Interviewer: The target is a viral A-type inclusion protein from Algoriphagus: MKRTILYLILASFTLLYACGPSGPSENEILRAEVIAVHDEVMPKMGQLKSLERKALEKAKELQSQEVVDSVAVEKYKALAYDLNHAHEAMFEWMHQYEQLDEGKSEEELEEYLDTQMILVSEVNVEMKTALTKADDLLK

The starting binder is an antibody Fv, with heavy (HC) and light (LC) chains each numbered sequentially: VH: EVTLKESGPALVKPTQTLTLTCTFSGFSLSSPVLGVGWIRQPPGKALEWLANIFANDRKFYNPSLKNRLTISKDTSKNQVVLTMTNMDPVDTATYYCARFDLPAFDVWGQGTMVTVSS VL: DIQMTQSPSSLSASVGDRVTITCLASEDIRIFLAWYQQKPGKAPKLLIYAASNLESGVPSRFSGSGSGTDYTLTISSLQPEDFATYYCQQSLGKTFTFGGGTKVEIK

Folding the sequences together gives this model.
């Protein structure tokens, strides 16, 4: 269901804007779609760091018990790793993403934006996955 | 209602070119992260990925088979076509097409058995 | 090329058993690992995507875990309909490599 909703948003942009010469170019539509994928999860960046801190605090608490449940300790450390990795993945994507089209032909720009769509969609999936795991484990 | 169906010859002679068509319905290739892939499975053996094509015509091939494979699409017909050249008896397998919805193959065709024999 | 090593290649289990299947990637695939179930004569069916996300309609006794290079599929209480072959598959980058499969058989 969630994956179907993402595709419906992307598909509607493409279908709506492919009509006639007065509409936005294909590359303008694709750039907007890339930004939409980024914007969906960008507000959650602070949440990733907050939940990472909570996961590390939980691991420390369990490690300090007289009887240490090492399986539980490693579970929360792994969660903290995933949250940090997702945060860093978005940060790295933003640093390499070029907002300007200078120097690219329309074909070069299309190829660039197609690549960026894949990269940002992978970050989006990684962030949502880490957040869902945190919701399950820190409640 | 997303469906995919493979069609093509059941029997191919060695050295011939195999052409398989995947006809799909219930979706269109309208997003750069949505595609169709081909996967084969020799009898009793593991799944082997062959190729993917995405909505913006980006194509990816299994490196060990790249010289033999060509994937294309006809979006007006909701079809994806795979050609595989120089068929050999070791290429005998069930061939599946499947929708790739980043990051996985979420809907599969029923598969078509292709036998390569003199 | 990213190689996927799946183990064990087969296992025997009883209804109600907890089953774990592992998949090792030759390099960091982040979380881009899927699990599929295949019954004899049928197409594969997606169970888990992005390492841990349960596909719609898949029973909650299936779960996936892992990141980086090491991934696990767990069936918490094996049911009669779960006797099948299971495949992992990576989807990072430009290739979409399957593991060798794990056949789960009735004991």
């Amino acid at each position: 269901m969630k994956r179907t909703i993402l595709y419906l948003i992307l598909a509607s942009f493409t279908l709506l804007y492919a009509c006639g010469p007065s509409g936005p170019s294909e590359n303008e539509i694709l750039r907007a779609e890339v930004i939409a994928v980024h914007d969906e999860v960008m507000p959650k960046m602070g949440q990733l760091k907050s939940l990472e801190r909570k996961a590390l605090e939980k691991a420390k608490e369990l490690q300090s018990q007289e009887v240490v449940d090492s399986v539980a300790v490693e579970k929360y450390k792994a969660l903290a790793y995933d949250l940090n990795h997702a945060h860093e993945a978005m940060f790295e994507w933003m640093h390499q993403y070029e907002q300007l089209d200078e120097g690219k032909s329309e074909e070069e720009l299309e190829e660039y934006l197609d690549t960026q769509m894949i990269l940002v969609s992978e970050v989006n999936v990684e962030m949502k996955t880490a957040l869902t795991k945190a919701d399950d484990l820190l409640k | 209602e997303v469906t995919l169906k493979e069609s093509g010859p059941a029997l191919v002679k060695p050295t011939q070119t195999l052409t398989l068509t995947c006809t799909f319905s219930g979706f269109s290739l309208s997003s750069p992260v949505l595609g169709v892939g081909w996967i084969r499975q020799p009898p009793g053996k593991a799944l082997e990925w062959l190729a993917n094509i995405f909505a913006n015509d980006r194509k990816f091939y299994n490196p060990s088979l790249k010289n033999r494979l060509t994937i294309s699409k006809d979006t007006s017909k909701n079809q994806v076509v795979l050609t595989m050249t120089n068929m050999d008896p070791v290429d005998t397998a069930t061939y599946y097409c499947a929708r790739f919805d980043l990051p996985a193959f979420d809907v599969w065709g029923q598969g078509t058995m292709v036998t390569v024999s003199s | 090329d990213i190689q996927m090593t799946q183990s064990p290649s087969s296992l025997s289990a009883s209804v109600g058993d907890r089953v774990t299947i592992t998949c090792l990637a030759s390099e960091d695939i982040r979380i881009f690992l899927a699990w599929y179930q295949q019954k004899p004569g049928k197409a594969p069916k997606l169970l888990i995507y992005a390492a841990s996300n349960l596909e719609s309609g898949v029973p909650s006794r299936f779960s996936g875990s892992g990141s980086g290079t090491d991934y696990t599929l767990t069936i918490s209480s094996l049911q009669p309909e779960d006797f099948a072959t299971y495949y992992c598959q990576q989807s990072l980058g430009k290739t979409f490599t399957f593991g060798g499969g794990t056949k789960v058989e009735i004991k």

Where do they meet?

Designer: Along a helical stretch of the target. HC P32 and V33 rest on target M117, and HC L102 on S121, while HC N56 and R58 make polar contacts with D114. LC R30, I31, F32 and N53 cover target E122, V125, E126 and T129. All structures and binding changes here are computed predictions, not experimental observations.

Interviewer: With that as the parent sequence, what does LC R30L do?

Designer: It is predicted to weaken binding greatly. This CDR-L1 arginine forms salt bridges with target E122 and E126, and with leucine the Fv has no reliable placement. Losing a positive charge beside those acids is the likely cause.

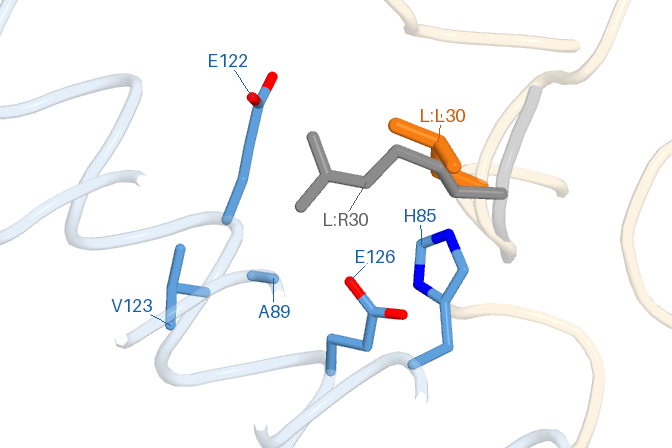
LC R30L overlaid on the parent pose near target E122 and E126, with the old side chain gray, the new one orange and target residues blue. These views use one predicted model apiece and draw its polar contacts as dashes; the text counts only contacts that most of the models share.

Interviewer: And LC L92Y, in CDR-L3?

Designer: That is a far poorer predicted binder. The leucine only grazes target E122, yet tyrosine leaves the binding mode uncertain. There may be too little room for a ring.

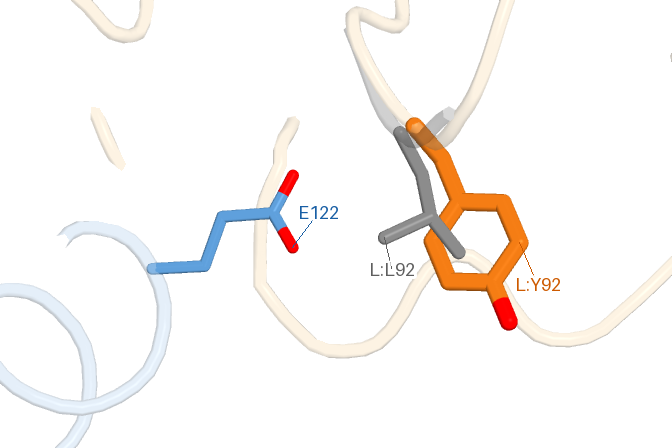
LC L92Y overlaid on the parent pose, beside target E122.

Interviewer: What about reversing a charge with HC D101R?

Designer: Predicted binding is about the same, so the parent sequence stays. Neither residue at this CDR-H3 position holds a steady target contact. Elsewhere, HC P32 gains packing on target D114 and HC L102 on E122, while HC R58 loses its packing and salt bridge with D114. Those changes may offset each other.

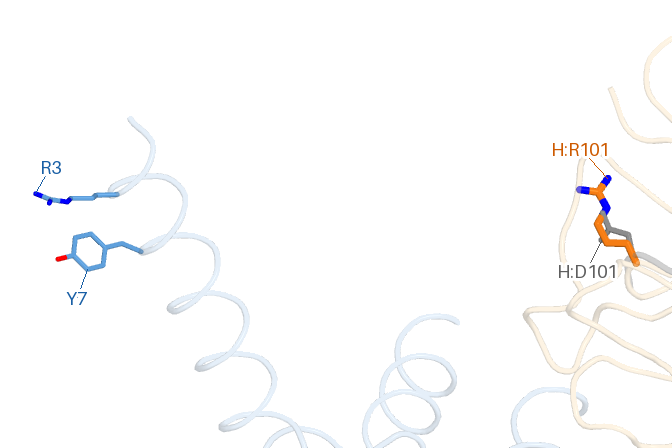
HC D101R with target R3 and Y7.

Interviewer: How does HC A104V fare in the same loop?

Designer: It is a poorer predicted binder. Neither alanine nor valine consistently touches the target, but the pose shifts. HC L102 picks up target E122 and LC K94 picks up T115, while LC R30 loses its salt bridge to E122 and LC N53 its hydrogen bond to T129. The branched side chain may disturb how the loop sits.

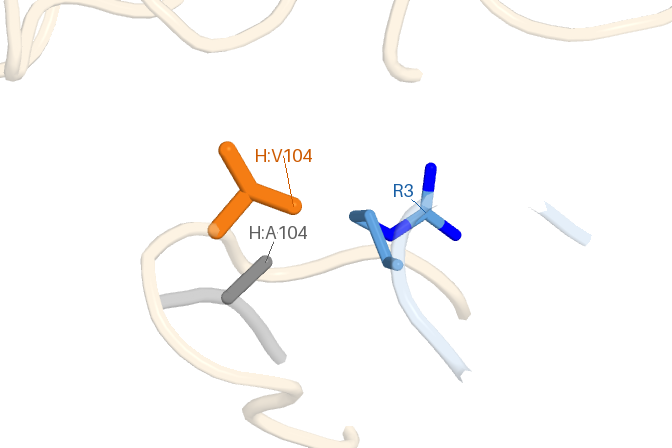
HC A104V with target R3.

Interviewer: What happens with HC R58Y?

Designer: Binding is predicted to weaken sharply. In CDR-H2, the arginine lies against target D114 and forms a salt bridge with it. Tyrosine cannot supply that charge, which may be why no dependable pose emerges.

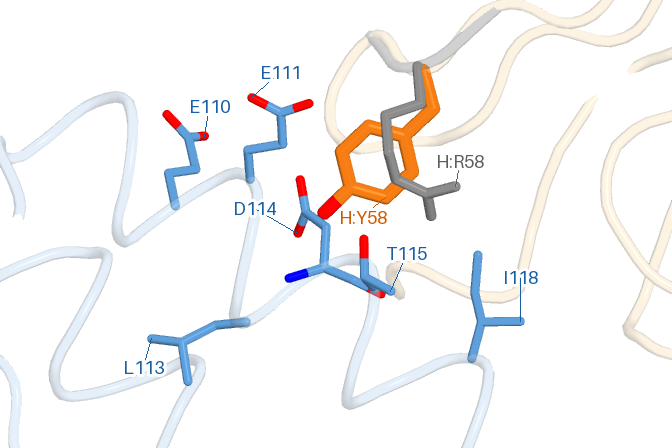
HC R58Y overlaid on the parent pose, near target D114, T115 and I118.

Interviewer: LC F32Y adds a hydroxyl in CDR-L1. What follows?

Designer: A much poorer predicted binder. The phenylalanine sits against target E122 and V125, whereas the tyrosine variant cannot be placed with confidence. Perhaps the hydroxyl crowds a close fit or is buried without a partner.

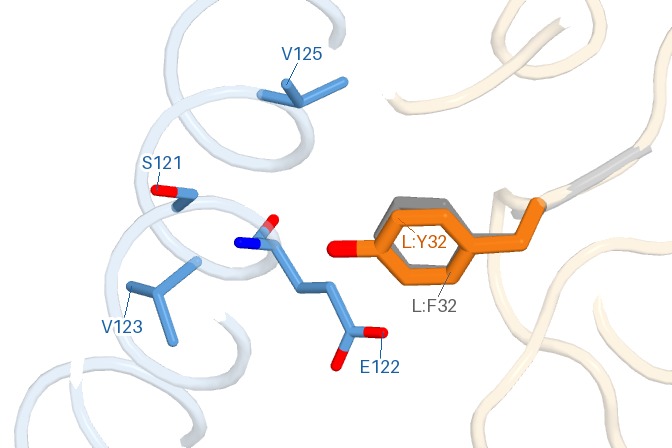
LC F32Y overlaid on the parent pose, near target E122 and V125.

Interviewer: What does the round with LC R30Y show?

Designer: It is predicted to weaken binding severely. The arginine's salt bridges to target E122 and E126 give way to an unresolved pose. A polar aromatic does no more to replace arginine than leucine does, which again points to charge.

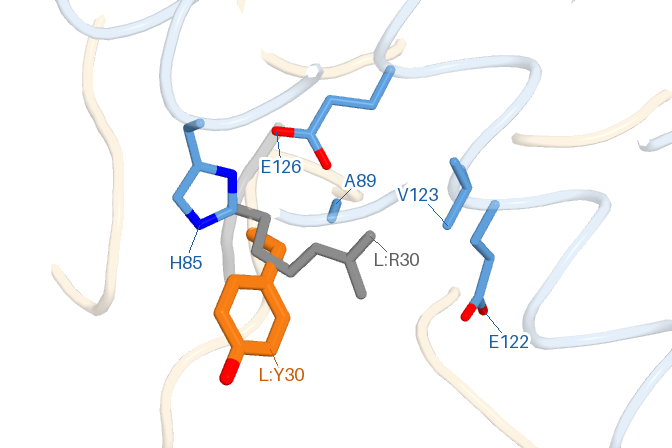
LC R30Y with target E122, V123 and E126.

Interviewer: And next door, LC I31Y?

Designer: The variant is a far poorer predicted binder. Isoleucine leans on target E126 and T129, and with tyrosine there is no convincing arrangement. A broad, rigid ring may not fit against the helix here.

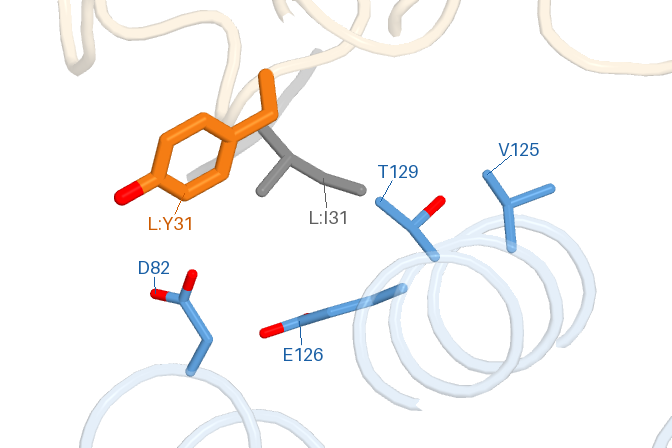
LC I31Y with target V125, E126 and T129.

Interviewer: How about HC A104Y?

Designer: This substitution is predicted to weaken binding greatly. The alanine has no lasting target contact to lose, yet tyrosine leaves the complex ill defined. I suspect the bulk disrupts CDR-H3 itself.

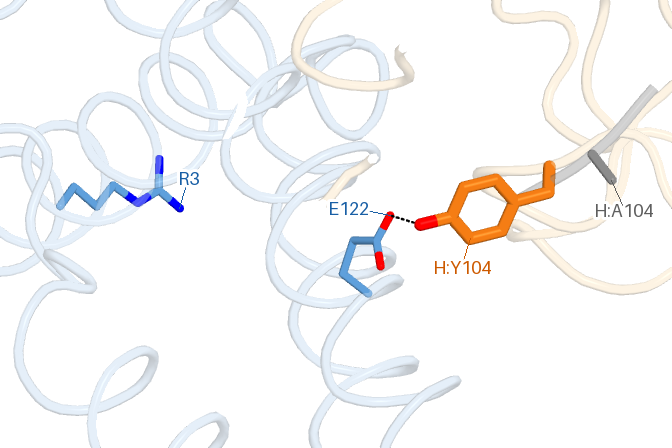
HC A104Y with target R3 and E122.

Interviewer: What comes of LC I31W?

Designer: It makes a much poorer predicted binder. In place of isoleucine's packing on target E126 and T129, there is no trustworthy pose. Together with tyrosine, this suggests that large aromatics are the wrong shape for the spot.

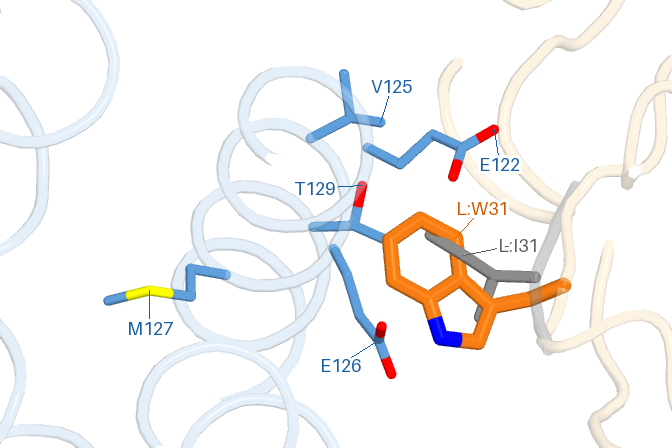
LC I31W overlaid on the parent pose, near target V125, E126 and T129.

Interviewer: And LC A50V, in CDR-L2?

Designer: Predicted binding weakens by a wide margin. Alanine just brushes target V125 and T129, and the valine variant finds no clear placement. A light contact can mean a narrow gap, which valine may overfill.

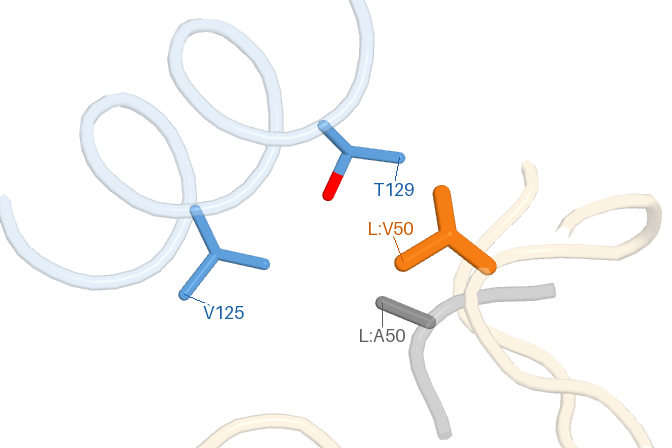
LC A50V with target V125 and T129.

Interviewer: What does a polar residue do in HC A104N?

Designer: It is predicted to weaken binding. Like alanine, asparagine makes no persistent target contact, so the contacts do not explain the result. Valine, tyrosine and asparagine are all larger than alanine, so size is a plausible common factor.

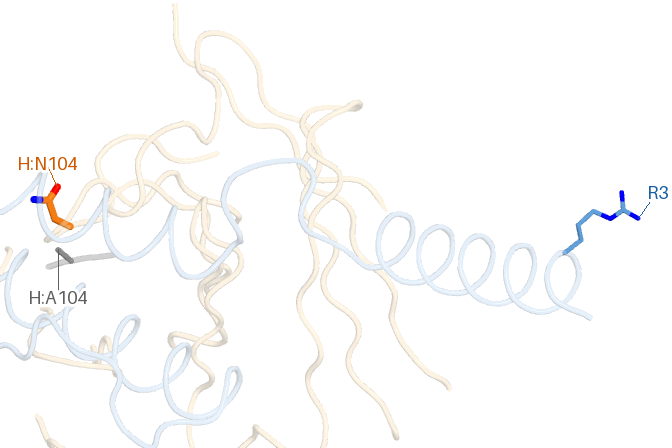
HC A104N with target R3.

Interviewer: How does LC F32N compare with the parent sequence?

Designer: It is a far poorer predicted binder. The ring that covers target E122 and V125 is gone, and the pose becomes uncertain. Since both asparagine and tyrosine add polarity, the position seems to favor a purely nonpolar surface.

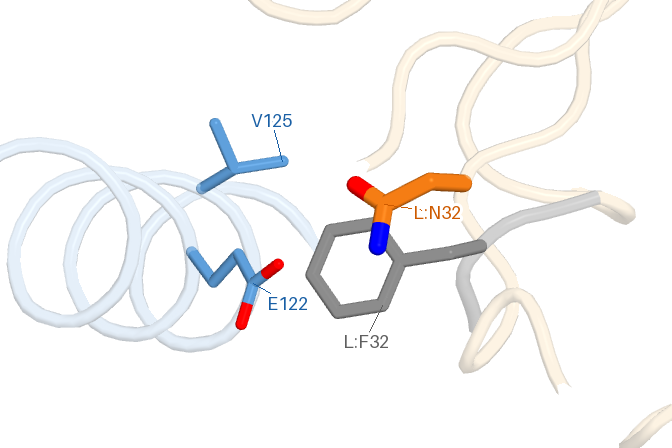
LC F32N with target E122 and V125.

Interviewer: What about HC D101I?

Designer: It leaves predicted binding essentially unchanged and is not kept. Isoleucine, like aspartate, has no regular target partner. LC A50 gains packing on target T129 and LC K94 on I118, while LC N53 loses its hydrogen bond to T129. HC position 101 appears to tolerate quite different chemistries.

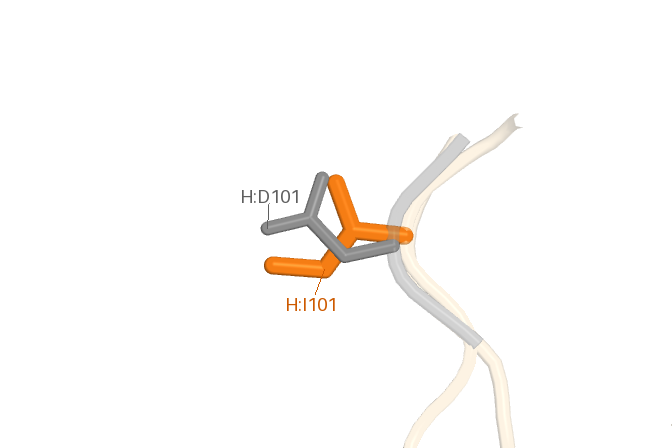
HC D101I with the parent binder overlaid on the new pose and no target residue near enough to draw.

Interviewer: What is the effect of LC I31M?

Designer: It is predicted to strengthen binding, and the variant becomes the parent sequence. Methionine keeps isoleucine's contacts with target E126 and T129 and also reaches V125. The pose shifts, bringing HC V33 onto target S121 and LC Y49 and A50 onto T129, though the LC N53 hydrogen bond to T129 is lost. A flexible, unbranched chain may settle along the helix where rigid rings cannot.

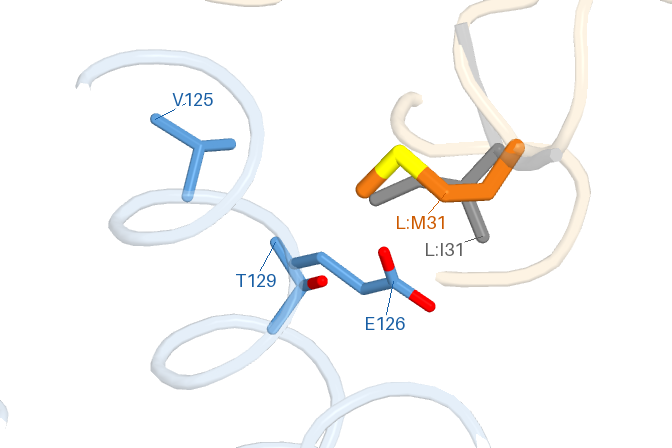
LC I31M with target V125, E126 and T129.

Interviewer: On that background, what does HC V33L do?

Designer: It gives a better predicted binder and joins LC I31M in the parent sequence. In CDR-H1, valine touches target S121, while leucine touches both S121 and N124. The extra carbon probably extends the packing to the next helical turn.

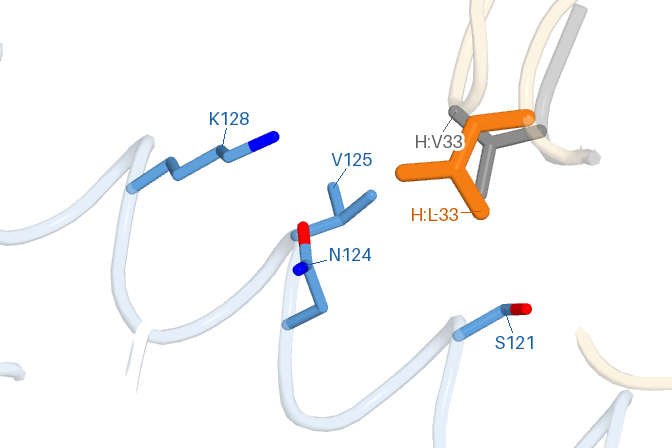
HC V33L with target S121, N124, V125 and K128.

Interviewer: And LC K94M, in CDR-L3?

Designer: That is predicted to weaken binding greatly, so lysine stays. Both side chains lie against target I118, and that contact offers no explanation. The positive charge may matter near this acidic surface even without a salt bridge.

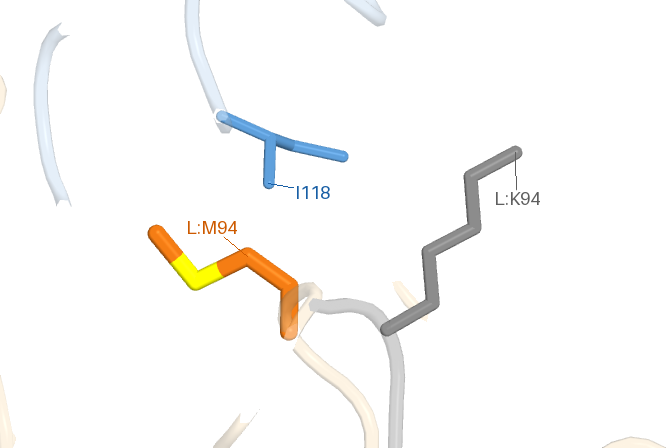
LC K94M with target I118.

Interviewer: Which design ranks highest overall?

Designer: The one carrying LC I31M and HC V33L, a far better predicted binder than the start, with a confidently modelled interface: VH: EVTLKESGPALVKPTQTLTLTCTFSGFSLSSPLLGVGWIRQPPGKALEWLANIFANDRKFYNPSLKNRLTISKDTSKNQVVLTMTNMDPVDTATYYCARFDLPAFDVWGQGTMVTVSS VL: DIQMTQSPSSLSASVGDRVTITCLASEDIRMFLAWYQQKPGKAPKLLIYAASNLESGVPSRFSGSGSGTDYTLTISSLQPEDFATYYCQQSLGKTFTFGGGTKVEIK

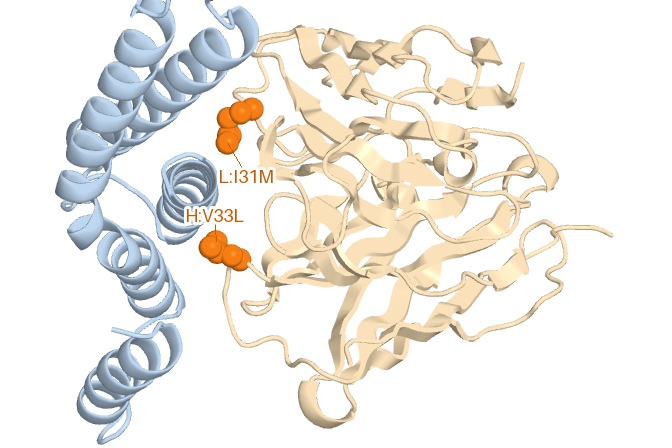
The whole final complex, with the target pale blue, the binder pale orange and the LC M31 and HC L33 side chains as orange spheres.

Interviewer: So what does this target want from a binder?

Designer: The predictions favor a positive charge at LC 30, facing target E122 and E126, and phenylalanine at LC 32, over E122 and V125. They prefer flexible methionine at LC 31, which in the final model rests on target E126, and leucine at HC 33, spanning S121 and N124.

Around that core, HC L102 and P103 cover target V125, LC Y49 and A50 meet T129, and HC F60 and LC K94 meet I118. Hydrogen bonds run from HC N56 to target E33, LC S52 to K133, LC N53 to the T129 backbone, and the LC G93 backbone to E122. Arginine is favored over tyrosine at HC 58, although it ends up against target M117 instead of paired with D114.

HC 101 looks permissive. Otherwise, the predictions favor keeping HC 104 and LC 50 small, and avoiding large rings at LC 31 and 92, added polarity at LC 32, and neutral replacements for LC R30, LC K94 or HC R58.